# Edits to a minibinder against a MalT-like TPR domain

A helical tyrosine marks the binding site on the target, a MalT-like TPR region domain-containing protein from Actinomycetes. Tryptophan, methionine and threonine lie nearby, with charged residues around the rim. Structures and binding outcomes here are all computed, and no experiment backs them.

Target sequence: MQLYGQQAKAYARMGKPEEVRQALDNGSALLDRLPFPDRPDNHFVVDPDKWDFYAMDTYRIVGEDQLAQRNAEEVIRRGVNPEGVPLSPMRIAEAELTLAVIAARRGDVEQAEELGMRALQSGRQSRPSLLMVSTELEDELTTYGTDAGRDFRELLAEVKRNP

Starting 88-residue binder: GDFDDDDDEDDEEFAEAYSIAAKRIRKLITDLAEENGVSRERLVYLIIAFWMDFDELFEEADDLDDAEEVLERVLEAIEELFEELRRR

Here is the predicted structure of the unmutated complex.
């Protein structure tokens, strides 16, 4: 199969403004009708596991810490079965990193480091987004001084060197 | 790490590329949303929607050149959407 054919298929998907416009219209109309703090799980999301995951990331980035925390807690809750066995370890790790960033923003350096360490120890597979959020946590911790988050920073360096 | 680690250096390069792409996508959407008076709530939805699409396409990238092409296509789609919105 020609390389152009595979690239054309991907480009056609991205270059379909009707699909993007529909997602925007659906989300805009729904957001106007729904309260943000208490998201109902019965809304329009095609894949609710993906929605909560991307929402926690986006709310963290735009500074909506309470919404980011709520979505991260939901990702963790959905990520285990009733016996507590992890079904989505990488998503749980990124949610724990999100909670760690939020804790660091509040000045709770000890909890931020504990959550960050837990995330890196449970997420043995490297994902670009895991490393991205880990770097955000490192940046937040560094603002509290050289010793803040030292164990986390050492573990992160080890993960980057030998994932 | 186990030596499924045949991805180690690729993972670092892809993680850096992903981080750069994330910053560019978020900045472009934010700048265009502000220029066009899009509310903060709609800004969040736009970031989520384009980020989901980026992740799906980024996972299909075979190397950094493919990853850069994915990023550029997502950035173009964002600009096209805002051009369409301005016509309204």
């Amino acid at each position: 199969m020609q390389l152009y054919g595979q690239q054309a298929k991907a480009y056609a998907r991205m270059g379909k403004p009707e699909e993007v416009r529909q997602a925007l219209d659906n989300g805009s109309a729904l957001l106007d009708r729904l309260p943000f703090p208490d998201r109902p799980d019965n809304h329009f999301v095609v894949d609710p596991d993906k929605w909560d995951f991307y929402a926690m990331d986006t709310y963290r980035i735009v500074g909506e810490d309470q919404l980011a925390q709520r979505n991260a807690e939901e990702v963790i809750r959905r990520g285990v079965n009733p016996e507590g066995v992890p079904l989505s370890p990488m998503r749980i790790a990124e949610a724990e990193l999100t909670l760690a960033v939020i804790a660091a923003r509040r000045g709770d350096v000890e909890q931020a480091e504990e959550l960050g360490m837990r995330a890196l120890q449970s997420g043995r597979q490297s994902r670009p987004s895991l490393l991205m959020v880990s770097t955000e946590l490192e940046d937040e911790l560094t603002t509290y001084g050289t010793d803040a988050g030292r164990d986390f920073r050492e573990l992160l360096a080890e993960v980057k060197r030998n994932p | 790490g186990d030596f499924d680690d045949d991805d180690d250096e690729d993972d670092e390069e892809f993680a850096e590329a992903y981080s750069i792409a994330a910053k560019r996508i978020r900045k472009l959407i934010t700048d265009l949303a502000e220029e066009n008076g899009v509310s903060r709530e709609r800004l969040v939805y736009l970031i989520i929607a384009f980020w989901m699409d980026f992740d799906e396409l980024f996972e299909e990238a075979d190397d950094l050149d493919d990853a850069e092409e994915v990023l550029e296509r997502v950035l173009e789609a964002i600009e096209e959407l805002f051009e369409e919105l301005r016509r309204r």

Every edit is to the binder. Each mutant is made from, and compared with, the best design so far, called the incumbent.

Mutant 1. The edits are I47->K, E56->M and E60->D, all in helix 2. I47 rests against target T58, E56 forms salt bridges with target R13 and K50, and E60 grazes that arginine. Following these edits, the target is predicted to be bound worse than by the starting design. No reliable binding arrangement emerges. Placing a charge in a packed position or removing the salt bridges could each be responsible.

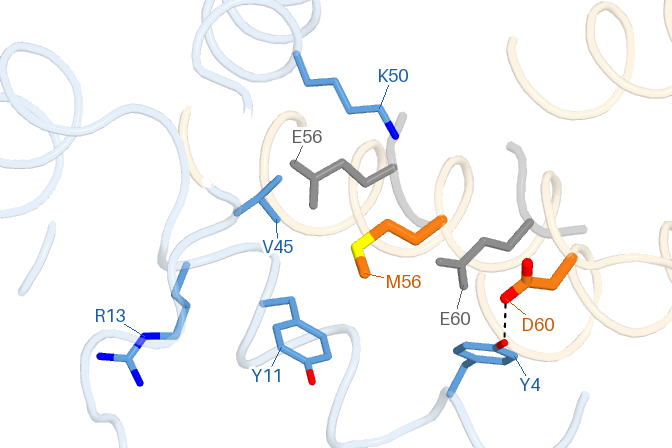
E56->M and E60->D near target R13 and K50, with old side chains gray, new ones orange and target residues blue. In every panel, a dashed line is a polar contact in that particular model; a bond that most other predictions lack is treated as absent in the text.

Mutant 2. A49->V enlarges a helix 2 residue that has no persistent target contact. Predicted affinity turns out higher, and this mutant becomes the incumbent. V49 brushes target W51, and as the binder resettles, its M52 also reaches that ring, while its D8 leaves target P163. A little extra nonpolar bulk probably improves the fit around the tryptophan.

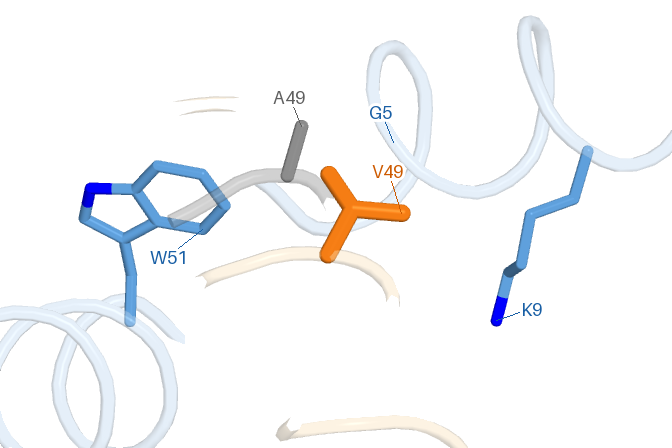
A49->V with target K9 and W51.

Mutant 3. F3->I in helix 1 joins E41->N and V44->R in helix 2. Only V44 has a regular partner, target Y59. The edits make modelled binding much weaker. R44 keeps that contact and pairs with target E64, but binder R40 loses its hydrogen bond to the backbone of target V62. The new arginine may crowd out R40, although its effect is not isolated.

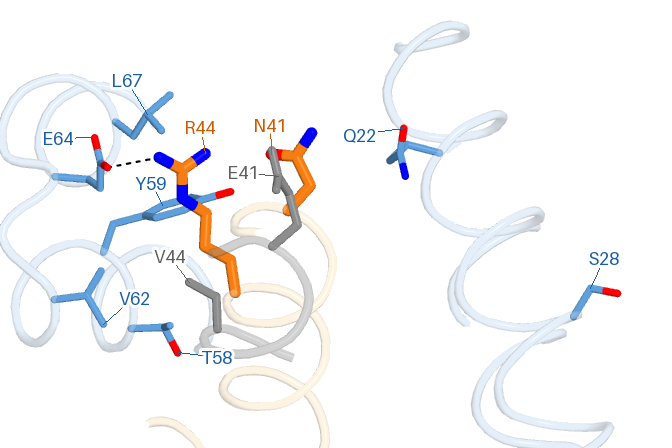
V44->R and E41->N with target T58, Y59, V62 and E64.

Mutant 4. V49->L and D53->Q in helix 2 accompany E84->Y in helix 3. V49 lightly touches target W51, and the others make no lasting contact. So edited, the binder is expected to hold the target less strongly. L49 now meets target L24 and F44, Q53 meets target F44, and Y84 meets target N26. These added contacts come with a displaced binder, so the larger side chains may be pushing it from a better seat.

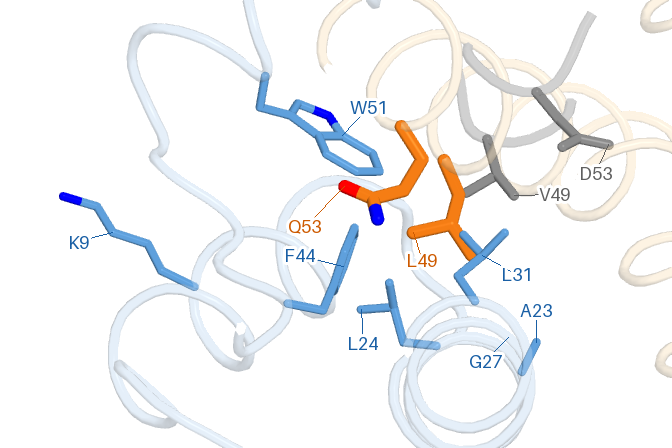
V49->L and D53->Q with target L24, F44 and W51.

Mutant 5. The edits are Y18->R in helix 1 and D53->Y and E59->P in helix 2. Y18 lies across target P128, S129 and M132, E59 pairs with target R127, and D53 has no regular partner. Computed against the incumbent, the outcome is strongly negative for binding. The binder cannot be placed with confidence. Losing the aromatic ring over a largely nonpolar patch is one plausible cause, and putting proline into a helix is another.

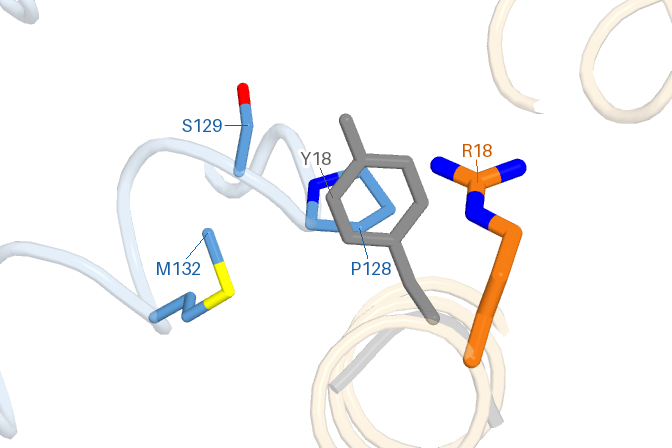
Y18->R, overlaid on the earlier design's pose, with target P128, S129 and M132.

Mutant 6. A22->V in helix 1 comes with R42->Y and F58->N in helix 2. A22 skims target M132, F58 sits against target P128, and R42 makes no consistent contact. Predicted affinity shows a steep decline from the incumbent. Again, no dependable complex is obtained. Asparagine would poorly replace phenylalanine's nonpolar surface, though the other edits may contribute.

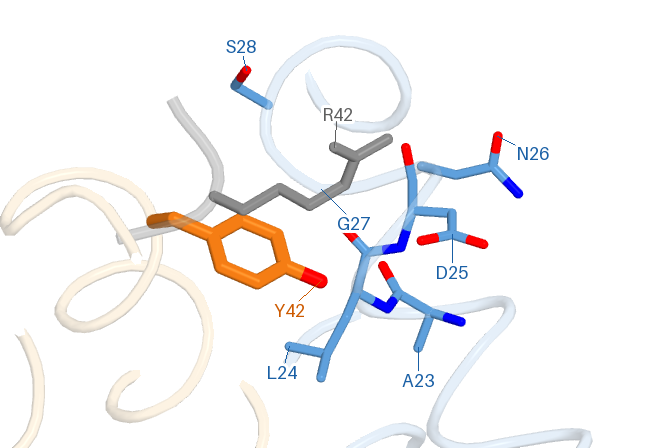
R42->Y, overlaid on the earlier design's pose, with target L24, N26 and G27.

Mutant 7. D7->W in helix 1 and E41->T and L46->K in helix 2 replace residues that do not regularly touch the target. Following these edits, the target is predicted to be bound far worse. The binder's position becomes uncertain, and lost contacts cannot explain it. L46 might support the binder's own fold, a role lysine would fill poorly.

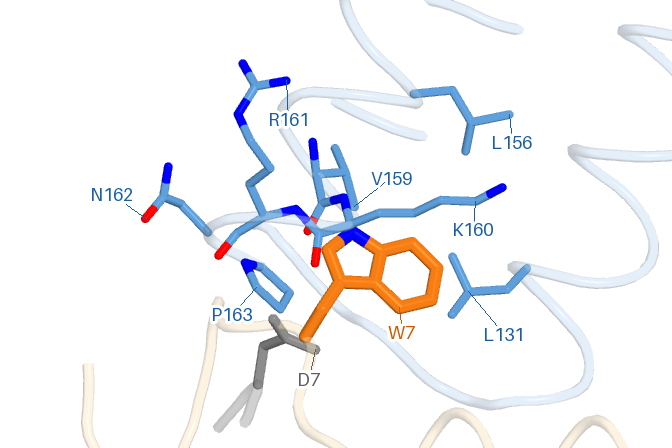
D7->W, overlaid on the earlier design's pose, with target L131, K160 and P163.

Mutant 8. N36->D, I47->L and L81->V alter one residue in each helix. Of these, only I47 contacts the target, at T58. Computed affinity turns out higher, and all three edits pass into the new incumbent. The binder moves somewhat, L47 retains the threonine contact, and neither D36 nor V81 gains a stable partner. The contacts do not explain the gain, and no single edit can be credited.

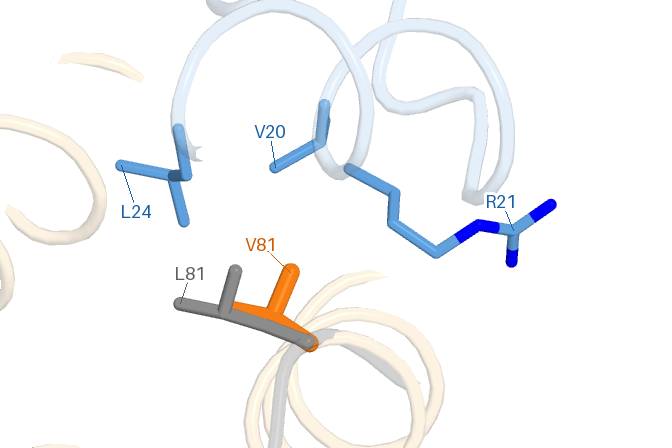
L81->V, with the old binder overlaid on the new pose, beside target V20, R21 and L24.

Mutant 9. M52->V shortens a helix 2 side chain that leans on target Y54. The edit makes predicted binding much weaker. V52 still touches the tyrosine, and the shifted binder even adds contacts with target K9, T58 and M132. Methionine's flexible reach probably suits this spot better than a short, branched side chain, which is also less favorable in a helix.

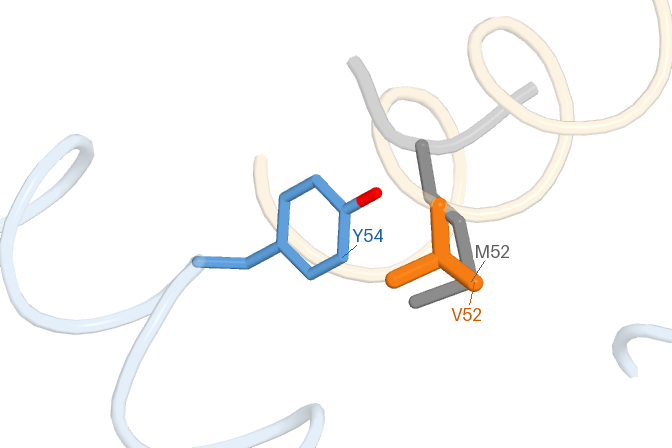
M52->V with target Y54.

Mutant 10. The edits are R26->M in helix 1 and R40->K and E56->R in helix 2. R26 lies against target I61, R40 bonds to the target's V62 backbone and E64 side chain, and E56 pairs with target K50. So edited, the binder is expected to bind less strongly. M26 keeps its contact, and K40 keeps the salt bridge but lacks the backbone hydrogen bond. R56 gives up its ion pair and approaches target R39. The missing bond and the repulsion are both likely costs.

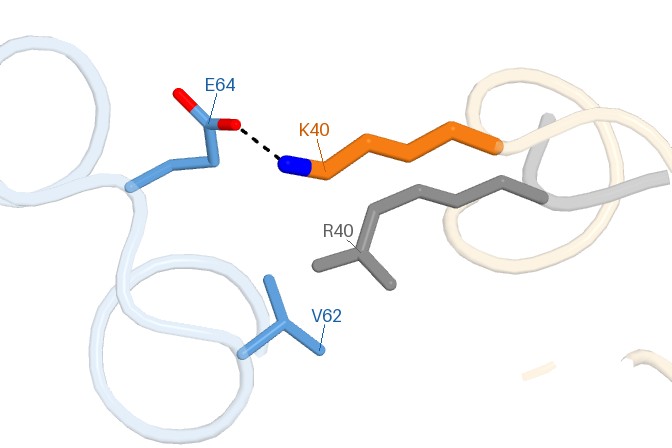
R40->K with target V62 and E64.

Mutant 11. I48->R, D53->T and E59->Q all fall in helix 2. I48 nestles among target W51, Y54, A55 and T58, E59 pairs with target R127, and D53 has no fixed partner. The computed outcome is strongly negative for binding. R48 keeps all four neighbors, hydrogen-bonds to the backbone of target W51 and pairs with target D52, while Q59 only brushes target Y54 and R127. Burying a charge in this mostly nonpolar pocket may cost more than the new bonds repay, though the other edits cloud the attribution.

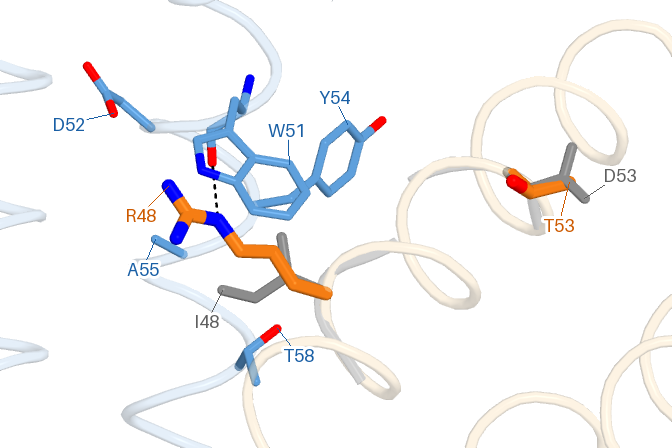
I48->R and D53->T, with the old binder overlaid on the new pose, beside target W51, D52, Y54, A55 and T58.

Mutant 12. F3->W and R26->K in helix 1 accompany R40->N in helix 2. F3 has no steady partner, R26 touches target I61, and R40 holds target V62 and E64. Predicted affinity shows a decline from the incumbent. W3 remains unengaged and K26 keeps its contact, but N40 makes neither of arginine's bonds. As with mutant 10, this suggests that arginine's length and multiple hydrogen-bond donors matter here, although both mutants also replace R26.

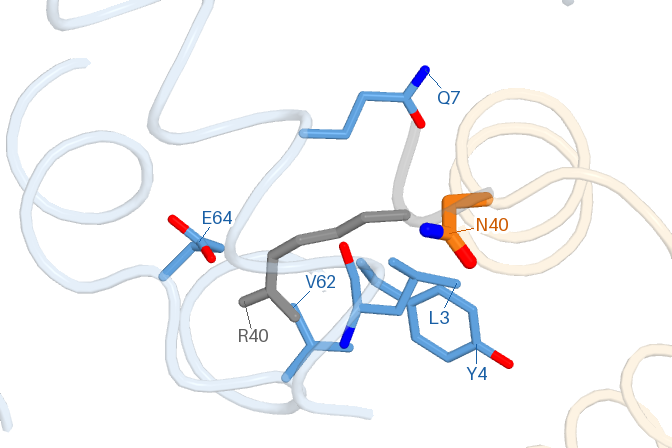
R40->N with target V62 and E64.

Mutant 13. R42->D and L57->Q in helix 2 and L85->Q in helix 3 change residues without lasting target contacts. Following these edits, the target is expected to be bound worse. The new side chains only graze the target, at N26, L30 and R39. Despite some fresh contacts elsewhere, binder L47 leaves target T58 and binder D55 loses its salt bridge to target R127. Making two leucines polar may disturb the binder's helical packing.

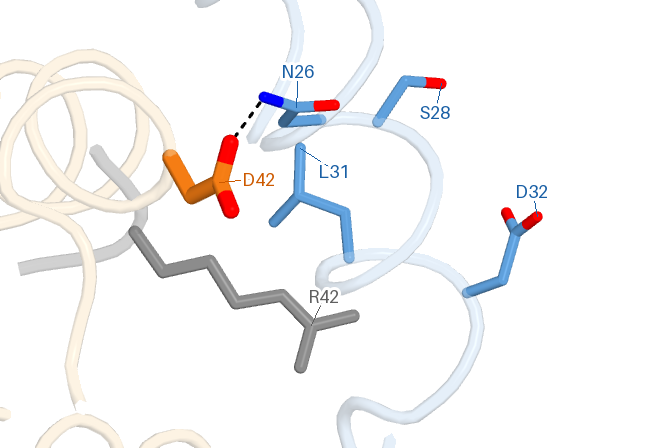
R42->D with target N26, S28 and L31.

Mutant 14. W51->K replaces the binder's own tryptophan in helix 2, which presses on target Y54 and M132. Modelled affinity turns out much higher, giving a new incumbent. K51 stays against the tyrosine. Binder S19 and K23 now reach target M132, and binder V44 reaches target T58, although the salt bridges to target R127 and K50 are lost. The bulky ring may have kept helix 1 from settling, whereas lysine's slender chain can cover the tyrosine and leave room.

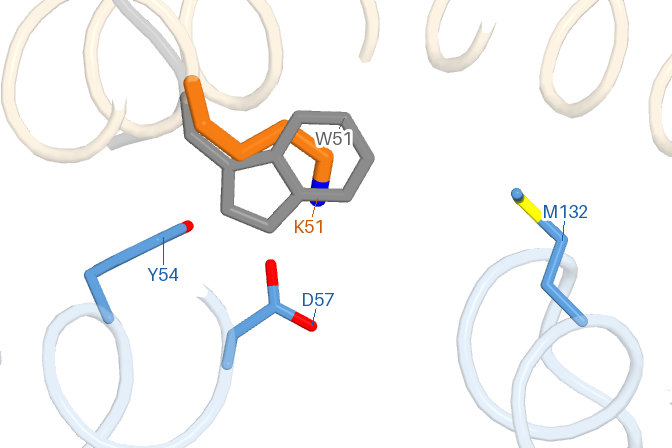
W51->K with target Y54, D57 and M132.

Mutant 15. L57->I changes the branching of a helix 2 residue that only skims target R39. The edit makes predicted binding much weaker. I57 has no regular contact, and the binder adopts a different placement. So faint a lost contact hardly explains this, but branching close to the backbone may upset the helix or its packing.

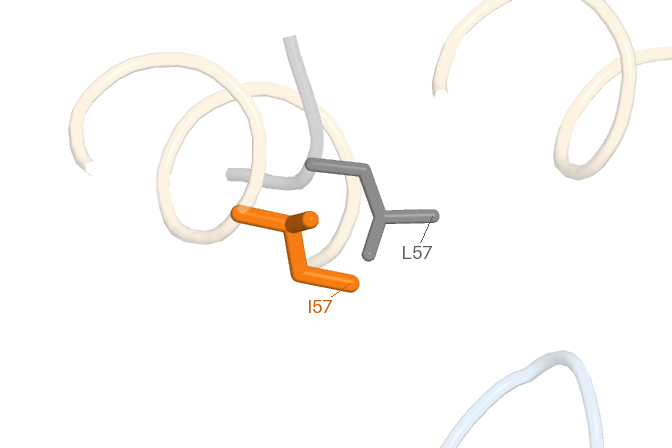
L57->I, with the old binder overlaid on the new pose and no target residue close enough to draw.

Mutant 16. L57->M alters the same leucine beside target R39. So edited, the binder is expected to bind about as strongly, and the incumbent stays. M57 also lacks a steady contact, which suggests that touching the arginine matters little. Like leucine, methionine is nonpolar and unbranched near the backbone, so it probably preserves the local structure.

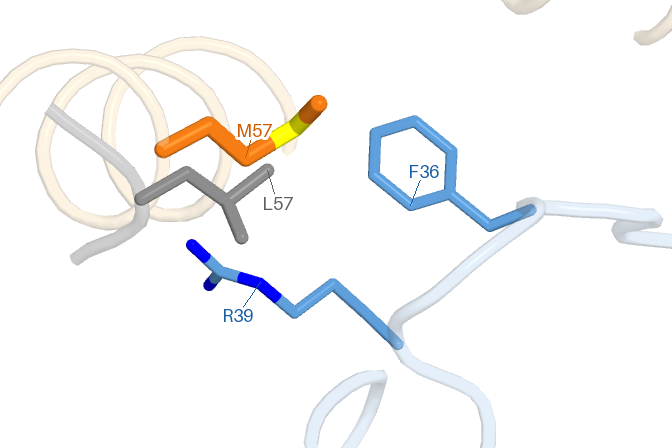
L57->M with target F36 and R39.

The best design is mutant 14, which carries N36->D, I47->L, A49->V, W51->K and L81->V. It has a confidently modelled interface and is predicted to bind far better than the starting design.

Final sequence: GDFDDDDDEDDEEFAEAYSIAAKRIRKLITDLAEEDGVSRERLVYLLIVFKMDFDELFEEADDLDDAEEVLERVLEAIEEVFEELRRR

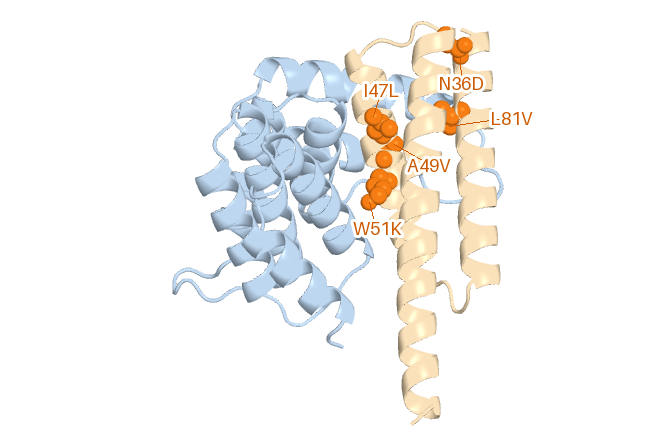
The final complex, with the target pale blue, the binder pale orange and side chains that differ from the start as orange spheres.

For this target, the predictions favor a mostly nonpolar helix 2 face, with binder V44, L47 and I48 against target T58, and I48 also meeting target W51, Y54 and A55. Around target Y54, they favor long, flexible side chains, K51 and M52, while binder D55 hydrogen-bonds to the tyrosine. Binder Y18 covers the target's P128, S129 and M132 patch, and binder R40 ties down target V62 and E64. Valine suits position 49, and leucine or methionine suits 57. In the final model, binder Y45, V81 and L85 extend the interface toward target L30, L34 and F36.

The single edits argue against tryptophan at binder position 51, valine at 52 and isoleucine at 57. Less certainly, the combined edits argue against charges at 18, 44, 46, 47 and 48, replacing R40 or F58, and proline within helix 2. Extra contacts or salt bridges alone do not ensure better predicted binding.